Engineer: The surface this binder covers on the transposon Tn10 TetD protein combines a largely hydrophobic helical patch with an exposed strand.

The target sequence is: MKWLKQLSQVIDYIENNLDGVISYDEAAKIACCSTYYFQRIFSYVTGITLSEYIRRRRMTKAAFELETTNKKVMDIGLKYGYKSPTAFNRAFQSVHGVSPIAARAQGTTLNTYPPISFSISVIGGENMRYRIETKETIRIVGVRTALQEDMEWLTV

The starting 64-residue minibinder is: HPEPPKVKIVPKNDGNGIRTLNVTVEQGGREIEFQLILEGFSEKDDELPEADKTRLALLVRDSL

Co-folded model of the target and the binder:
């Protein structure tokens, strides 16, 4: 299960660093490929660019903090790597359709973009005697709660 | 020398945040079909050269 494990470890790296520095070179090292190749594979497999995935994840976590804490809007923006209120407002509005201040004041329902999760299902194959079912659930890794998952089953 | 594998990958997005890659690998007269299922994203398909598609498909197959 080497490649799926490497992809899961990349997701873990991203999720653990949403409130810090995320290096595309470091993510590619985890996946054992060049940075250019990794970004292409990530986009092809997931259907979203690495930069947009990170942006959506950061804005989802920012929305959660706006809803659940009294932290200043500016401090939340800084936490997720936005050095100006204008940049944070633009990114937040792009993802959620409202400003951070309006979201906090109105209790508006916001878009939620969870971490990528994936599974594999074998559909068919000549001379296959069993079906391997792989379940791998990657929950929001930057958050205190992680759910277990895993693949333990061989169906004969 | 053995023939290189024949690989087909068909990505699909369902519009509800589920993306699947249907992968068929045929090699040595044997064929396996499997599906990689991803949840939680947008729906843009990217382009990938055929050699890179083959590399990806074999990496996924060998992960089974």
């Amino acid at each position: 299960m080497k490649w799926l494990k490497q992809l899961s470890q990349v997701i873990d790296y991203i999720e653990n660093n949403l409130d810090g520095v995320i290096s595309y070179d470091e993510a590619a090292k985890i996946a054992c490929c060049s940075t250019y190749y990794f970004q292409r594979i990530f986009s092809y497999v997931t259907g979203i660019t690495l930069s947009e995935y990170i942006r959506r994840r950061r804005m989802t976590k920012a929305a959660f903090e706006l809803e659940t804490t009294n932290k200043k809007v500016m401090d939340i923006g800084l936490k997720y790597g936005y050095k100006s209120p204008t940049a944070f407002n633009r990114a937040f509005q792009s993802v959620h359709g409202v400003s951070p201040i309006a979201a906090r004041a109105q209790g508006t329902t916001l878009n939620t973009y969870p971490p990528i999760s994936f599974s594999i299902s074998v559909i068919g194959g000549e001379n296959m005697r069993y079906r391997i079912e792989t379940k791998e659930t990657i929950r929001i890794v930057g958050v205190r709660t992680a759910l277990q998952e895993d693949m333990e089953w061989l169906t004969v | 020398h053995p023939e290189p594998p024949k690989v087909k990958i068909v990505p699909k997005n369902d519009g509800n945040g589920i993306r699947t890659l249907n992968v068929t690998v045929e090699q040595g007269g044997r064929e396996i079909e499997f599906q990689l299922i991803l949840e939680g994203f947008s729906e843009k398909d990217d382009e990938l050269p055929e050699a890179d598609k083959t590399r990806l498909a074999l990496l996924v197959r060998d992960s089974l």

Analyst: The binder pairs its third strand with that target strand, while its other strand residues, a long loop and its helix surround the patch. All structures and binding changes here are computed predictions, not laboratory measurements.

Engineer: Would mutating the binder's Ile9 to Thr and Ile37 to Leu be a step backward?

Analyst: Yes, predicted binding worsens. Ile9 rests against target Tyr44, and Ile37 pairs its backbone with target Ser119. The variant cannot be placed reliably. Threonine is less hydrophobic and leucine less inclined to form strands, so either could be responsible.

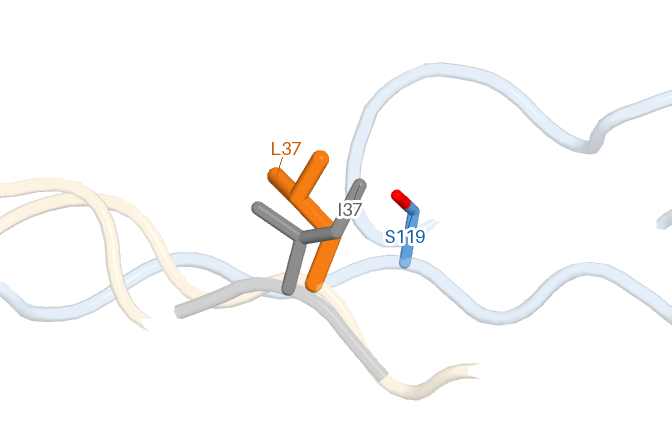
Binder Ile37 to Leu beside target Ser119, with the old side chain gray, the new one orange and the target blue. The close-ups each come from a single predicted structure, whose polar contacts are dashed; some don't hold up in repeat predictions, and the text doesn't count them.

Engineer: Up, down, or flat: binding after Leu48 to Phe and Leu64 to Phe?

Analyst: Far down, in the prediction. Leu48 originally touches target Ile41 and Tyr44, and Leu64 touches target Ile120 and Val122. No dependable pose emerges with the rings, perhaps because one or both are too bulky.

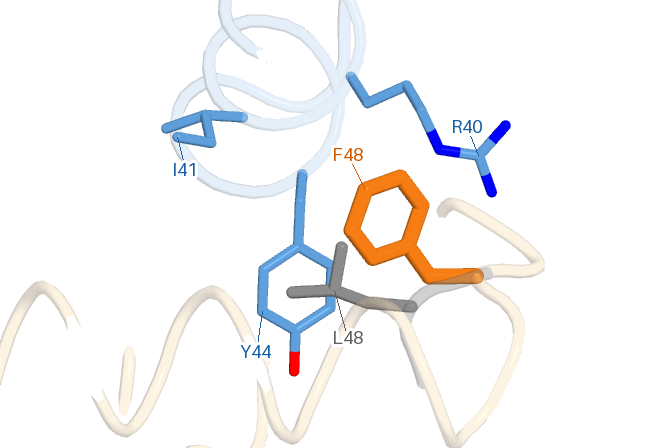
Leu48 to Phe, with target Arg40, Ile41 and Tyr44.

Engineer: Does Ile9 to Tyr with Lys44 to Pro hold the target more firmly?

Analyst: No, it is predicted to hold much less firmly, and its placement is uncertain. Tyrosine may crowd target Tyr44, where Ile9 sat. Proline could disturb the loop where binder Lys44 made a backbone hydrogen bond with target Gly47.

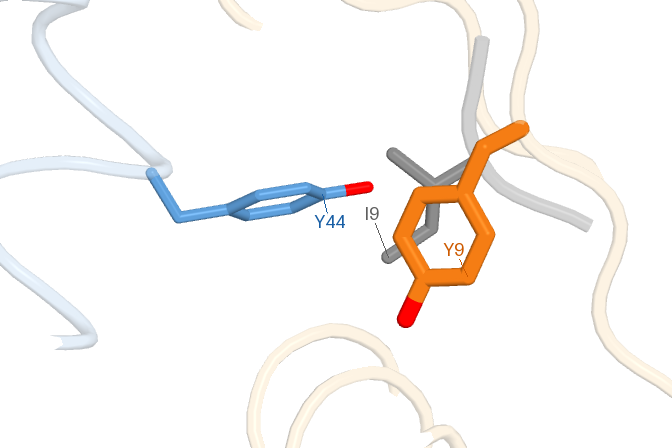
Ile9 to Tyr beside target Tyr44, with the variant laid onto the earlier pose.

Engineer: Give a verdict on Glu39 to Thr: tighter, looser, or the same?

Analyst: About the same, as modelled. Threonine keeps the backbone pairing with target Ser117 and adds a hydrogen bond to it, suggesting that the backbone matters most here. The mutation is not kept.

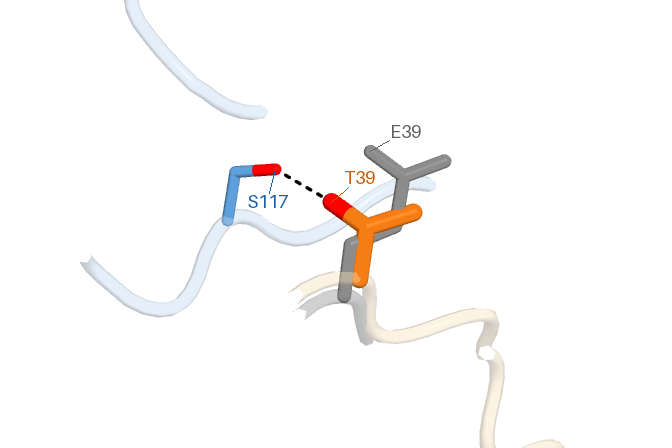
Glu39 to Thr, with target Ser117.

Engineer: Would Leu21 to Ile set the binder back?

Analyst: Yes, predicted binding worsens sharply. Leu21, on the second strand, lies against target Tyr44 and Val45, while the variant has no convincing pose. The two side chains are equal in size, so branching nearer the backbone may spoil the fit.

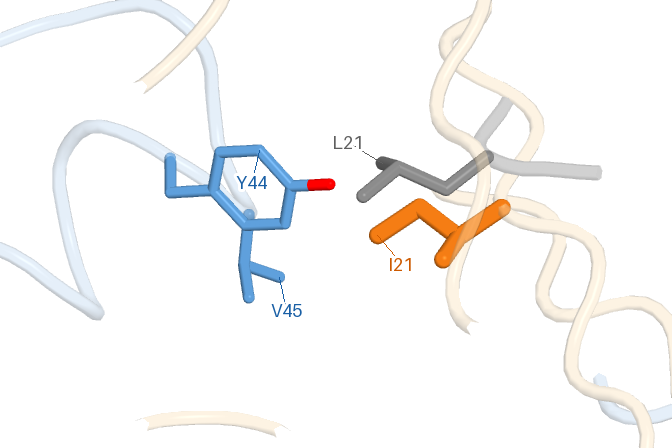
Leu21 to Ile, with target Tyr44 and Val45.

Engineer: Is binding up, down, or flat after Leu64 to Asp?

Analyst: Down, by the prediction. The binder's last residue normally covers target Ile120 and Val122. Its new contacts are uncertain, but a charged group probably suits those hydrophobic neighbours poorly.

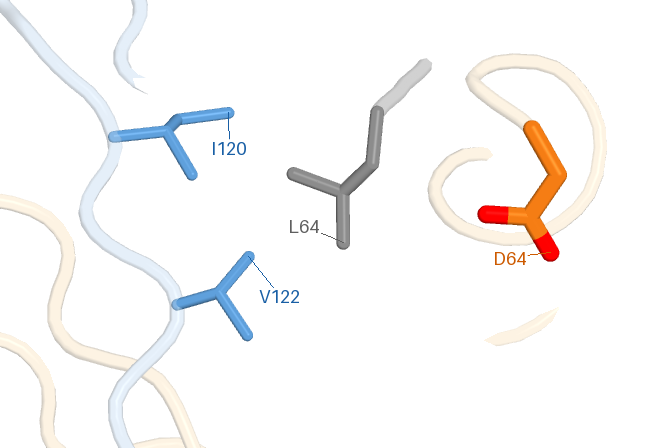
Leu64 to Asp near target Ile120 and Val122, with the variant laid onto the earlier pose.

Engineer: Does Ser42 to Leu give a firmer hold than the best design so far?

Analyst: No, a weaker one is expected. This loop serine hydrogen-bonds to the backbone of target Gly47. Leucine's side chain cannot do that, which may be why the variant finds no clear position.

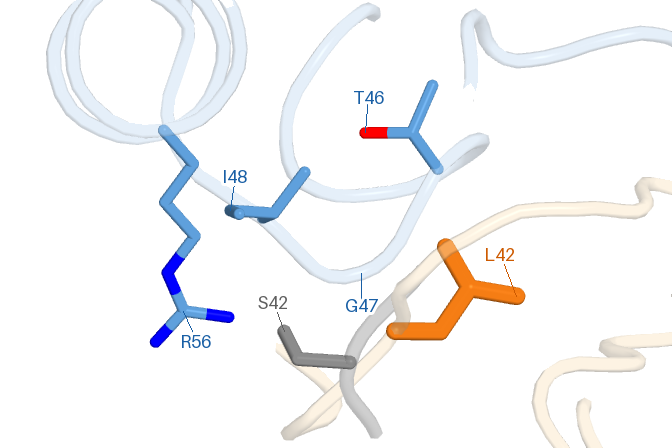
Ser42 to Leu, with target Thr46, Gly47, Ile48 and Arg56.

Engineer: Your verdict on Arg19 to Ser: tighter, looser, or the same?

Analyst: Much looser, as computed, with no trustworthy pose. Arg19 hydrogen-bonds to the backbone of target Tyr44 and Val45 and lies along Val45, Thr46 and Gly47. Serine is probably too short to reach that helix end.

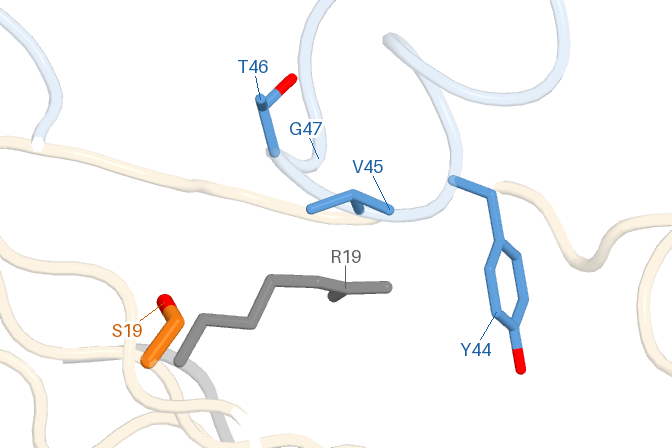
Arg19 to Ser, with target Tyr44 through Gly47.

Engineer: Would Leu36 to Val be a step backward?

Analyst: Yes, a large one in predicted binding. Leu36 extends from the third strand to target Phe118. Valine may fall short of that ring, though the variant's arrangement is too uncertain to tell. The start remains the best design so far.

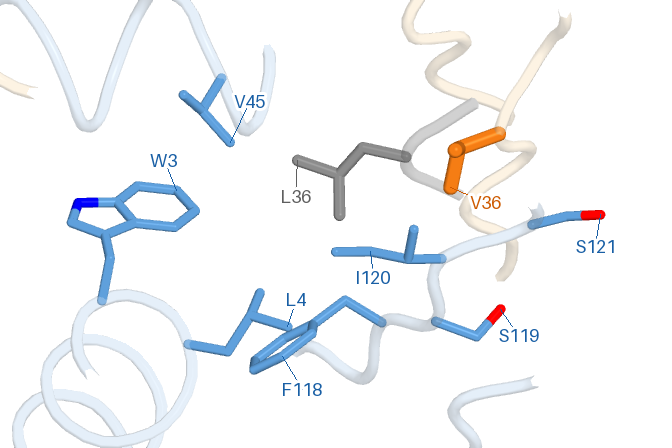
Leu36 to Val near target Leu4, Phe118 and Ile120, with the variant laid onto the earlier pose.

Engineer: Up, down, or flat after Glu31 to Lys and Asp46 to Pro?

Analyst: Predicted binding goes far up, and both mutations carry forward. Glu31 had no consistent partner, whereas Lys31 lies against target Glu126 and pairs with its backbone, perhaps because charge repulsion is relieved. Pro46 keeps the contact with target Tyr44, adds Ser43, and may stiffen the binder's loop. Binder Glu33 loses its packing against target Ile123. Neither mutation can take the credit alone.

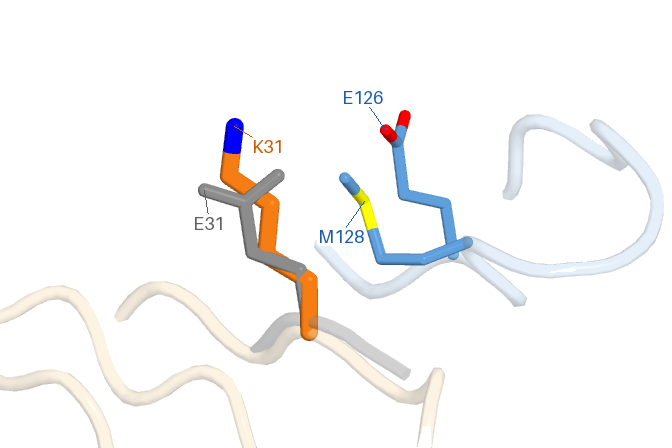
Glu31 to Lys near target Glu126 and Met128, with the old binder laid onto the new pose.

Engineer: Does adding Leu48 to Tyr and Leu64 to Phe hold the target more firmly?

Analyst: No, far less firmly, as modelled. Leu48 fits against target Arg40, Ile41 and Tyr44, and Leu64 against target Ile120 and Val122. Aromatic replacements again leave the pose unresolved. Both aromatic variants contain Phe64, so position 48 is not necessarily at fault.

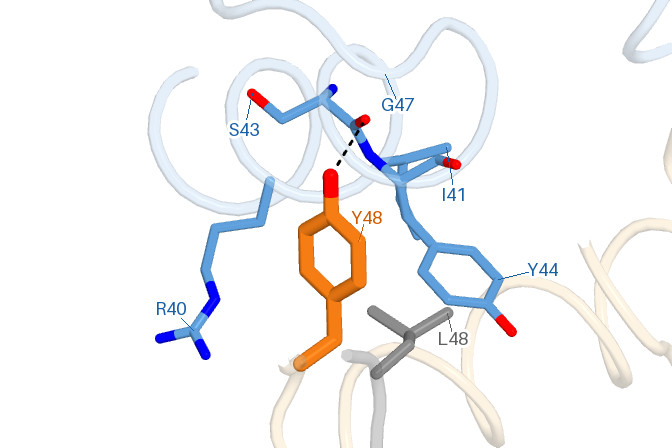
Leu48 to Tyr, with target Arg40, Ile41 and Tyr44.

Engineer: Tighter, looser, or the same with Arg55 to Val and Ser63 to Asp, both in the binder's helix?

Analyst: Much looser, the prediction says. Arg55 leaned on target Tyr37, but Val55 meets Tyr44 instead. Ser63 hydrogen-bonded to the backbone of target Trp3, while Asp63 bonds to Lys2 and Trp3 and touches Met1. The pose shifts, and binder Leu56 loses target Ile41, so the added bonds may come at the expense of the helix's fit.

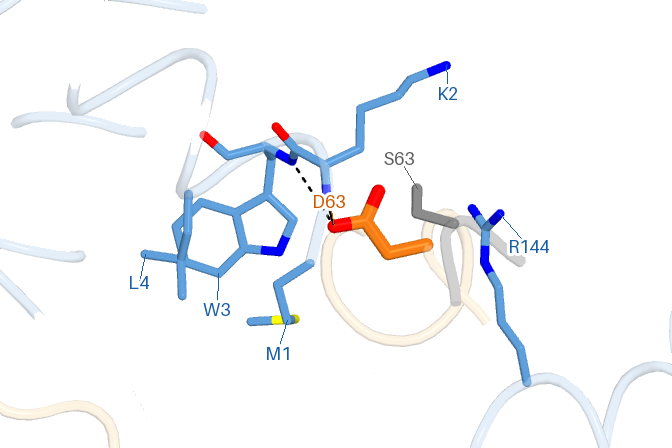
Ser63 to Asp, with target Met1, Lys2, Trp3 and Leu4.

Engineer: Would Val60 to Leu be a step backward?

Analyst: No, a predicted step forward, and it is kept. Valine touched target Trp3, and leucine reaches Leu4 as well. Binder Leu36 also gains contact with that leucine, and binder Ser63 bonds to its backbone. The longer side chain seems to fill out a hydrophobic cluster.

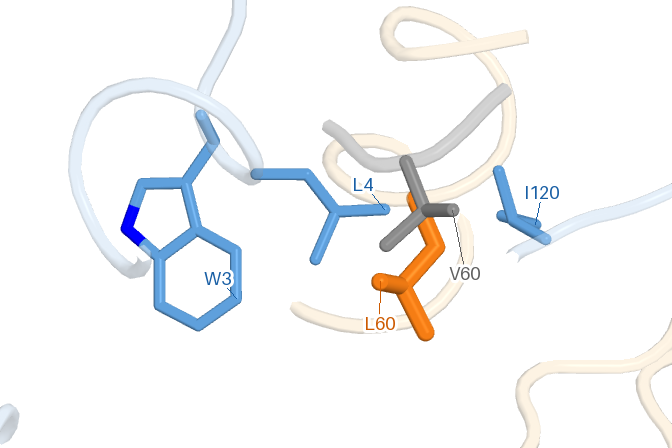
Val60 to Leu, with target Trp3, Leu4 and Ile120.

Engineer: Up, down, or flat: binding after Leu38 to Val?

Analyst: Up, as computed, so it carries forward. Both side chains touch target Val45, Thr46 and Phe118, so the local contacts don't explain the gain. Elsewhere, binder Leu21, Arg30 and Leu60 pick up target Tyr44, Asn127 and Ile120, respectively. A smaller, strand-favoring residue may let the surfaces settle together.

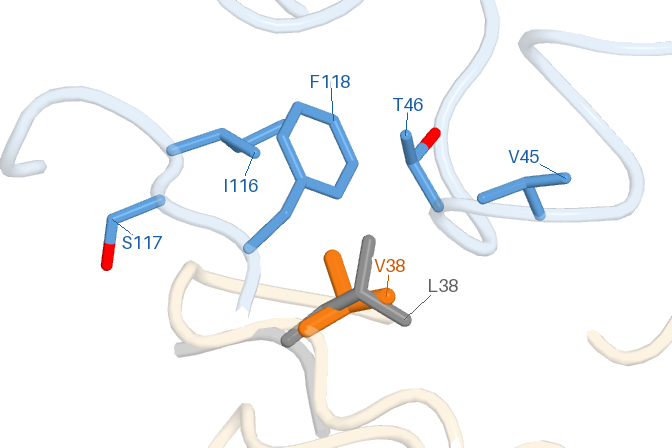
Leu38 to Val, with target Val45, Thr46 and Phe118.

Engineer: Does Val38 to Thr leave the target bound more firmly?

Analyst: No, about as firmly in the prediction, so valine stays. Threonine has a similar shape and keeps target Thr46 and Phe118, trading packing against Val45 for a hydrogen bond to its backbone. Binder Arg19 loses its own bond there, which may offset any benefit.

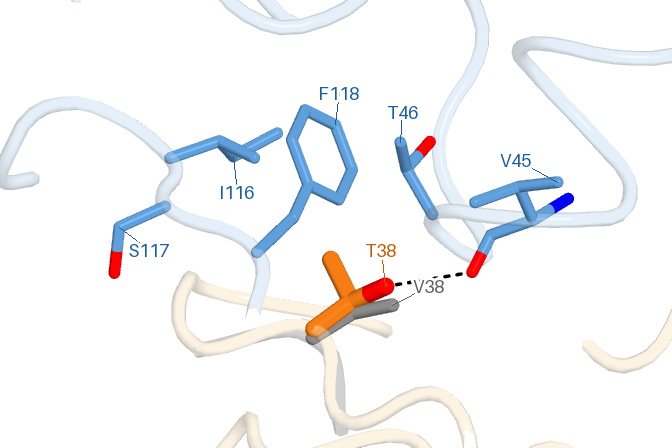
Val38 to Thr, with target Val45, Thr46 and Phe118.

Engineer: Give a verdict on Lys31 to Asn with Leu59 to Val.

Analyst: Expected binding is about the same, and neither is kept. Asn31 preserves the backbone pairing with target Glu126, and Val59 still touches target Trp3, though some packing changes elsewhere. A positive charge at binder position 31 therefore looks dispensable.

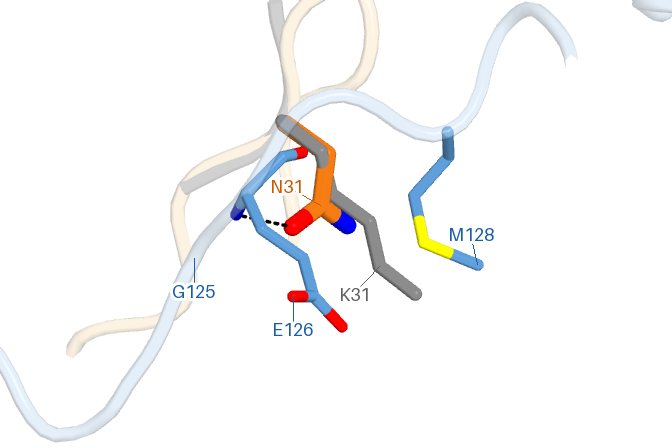
Lys31 to Asn near target Gly125, Glu126 and Met128, with the old binder laid onto the new pose.

Engineer: Which design comes out best overall?

Analyst: The one combining Glu31 to Lys, Leu38 to Val, Asp46 to Pro and Val60 to Leu. It has a confidently modelled interface and is predicted to bind far better than the start.

Its sequence is: HPEPPKVKIVPKNDGNGIRTLNVTVEQGGRKIEFQLIVEGFSEKDPELPEADKTRLALLLRDSL

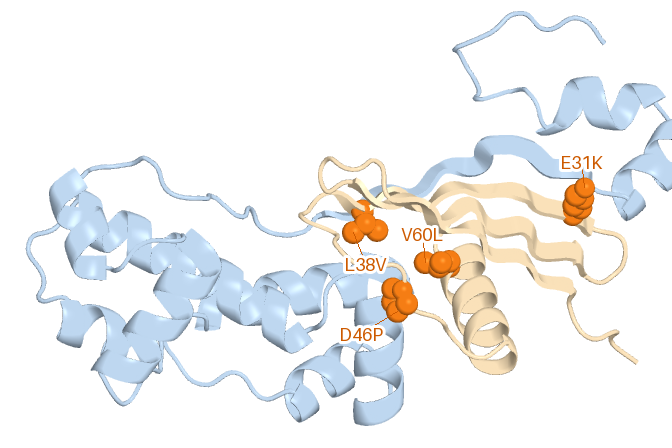
The final complex, with the target pale blue, the binder pale orange and side chains that differ from the start as orange spheres.

Engineer: What does this target want from a binder?

Analyst: The predictions favor extended backbone pairing along target Ser117 to Met128, with lysine or asparagine acceptable at binder position 31. They also favor closely sized side chains on the binder: leucine at 21 against target Tyr44 and Val45, leucine at 36 and valine or threonine at 38 against target Phe118, and leucine at 60 against target Trp3. Around the target's helix end, they favor binder Arg19 and Ser42 for hydrogen bonds, and Pro46 in the loop, though its support comes only alongside the change at 31.

They disfavor shortening binder residue 19 or 36, isoleucine at 21, leucine at 42 and aspartate at 64. Paired aromatics at 48 and 64, Val55 with Asp63, Thr9 with Leu37, and Tyr9 with Pro44 also fare poorly, although the blame within each pair remains unresolved.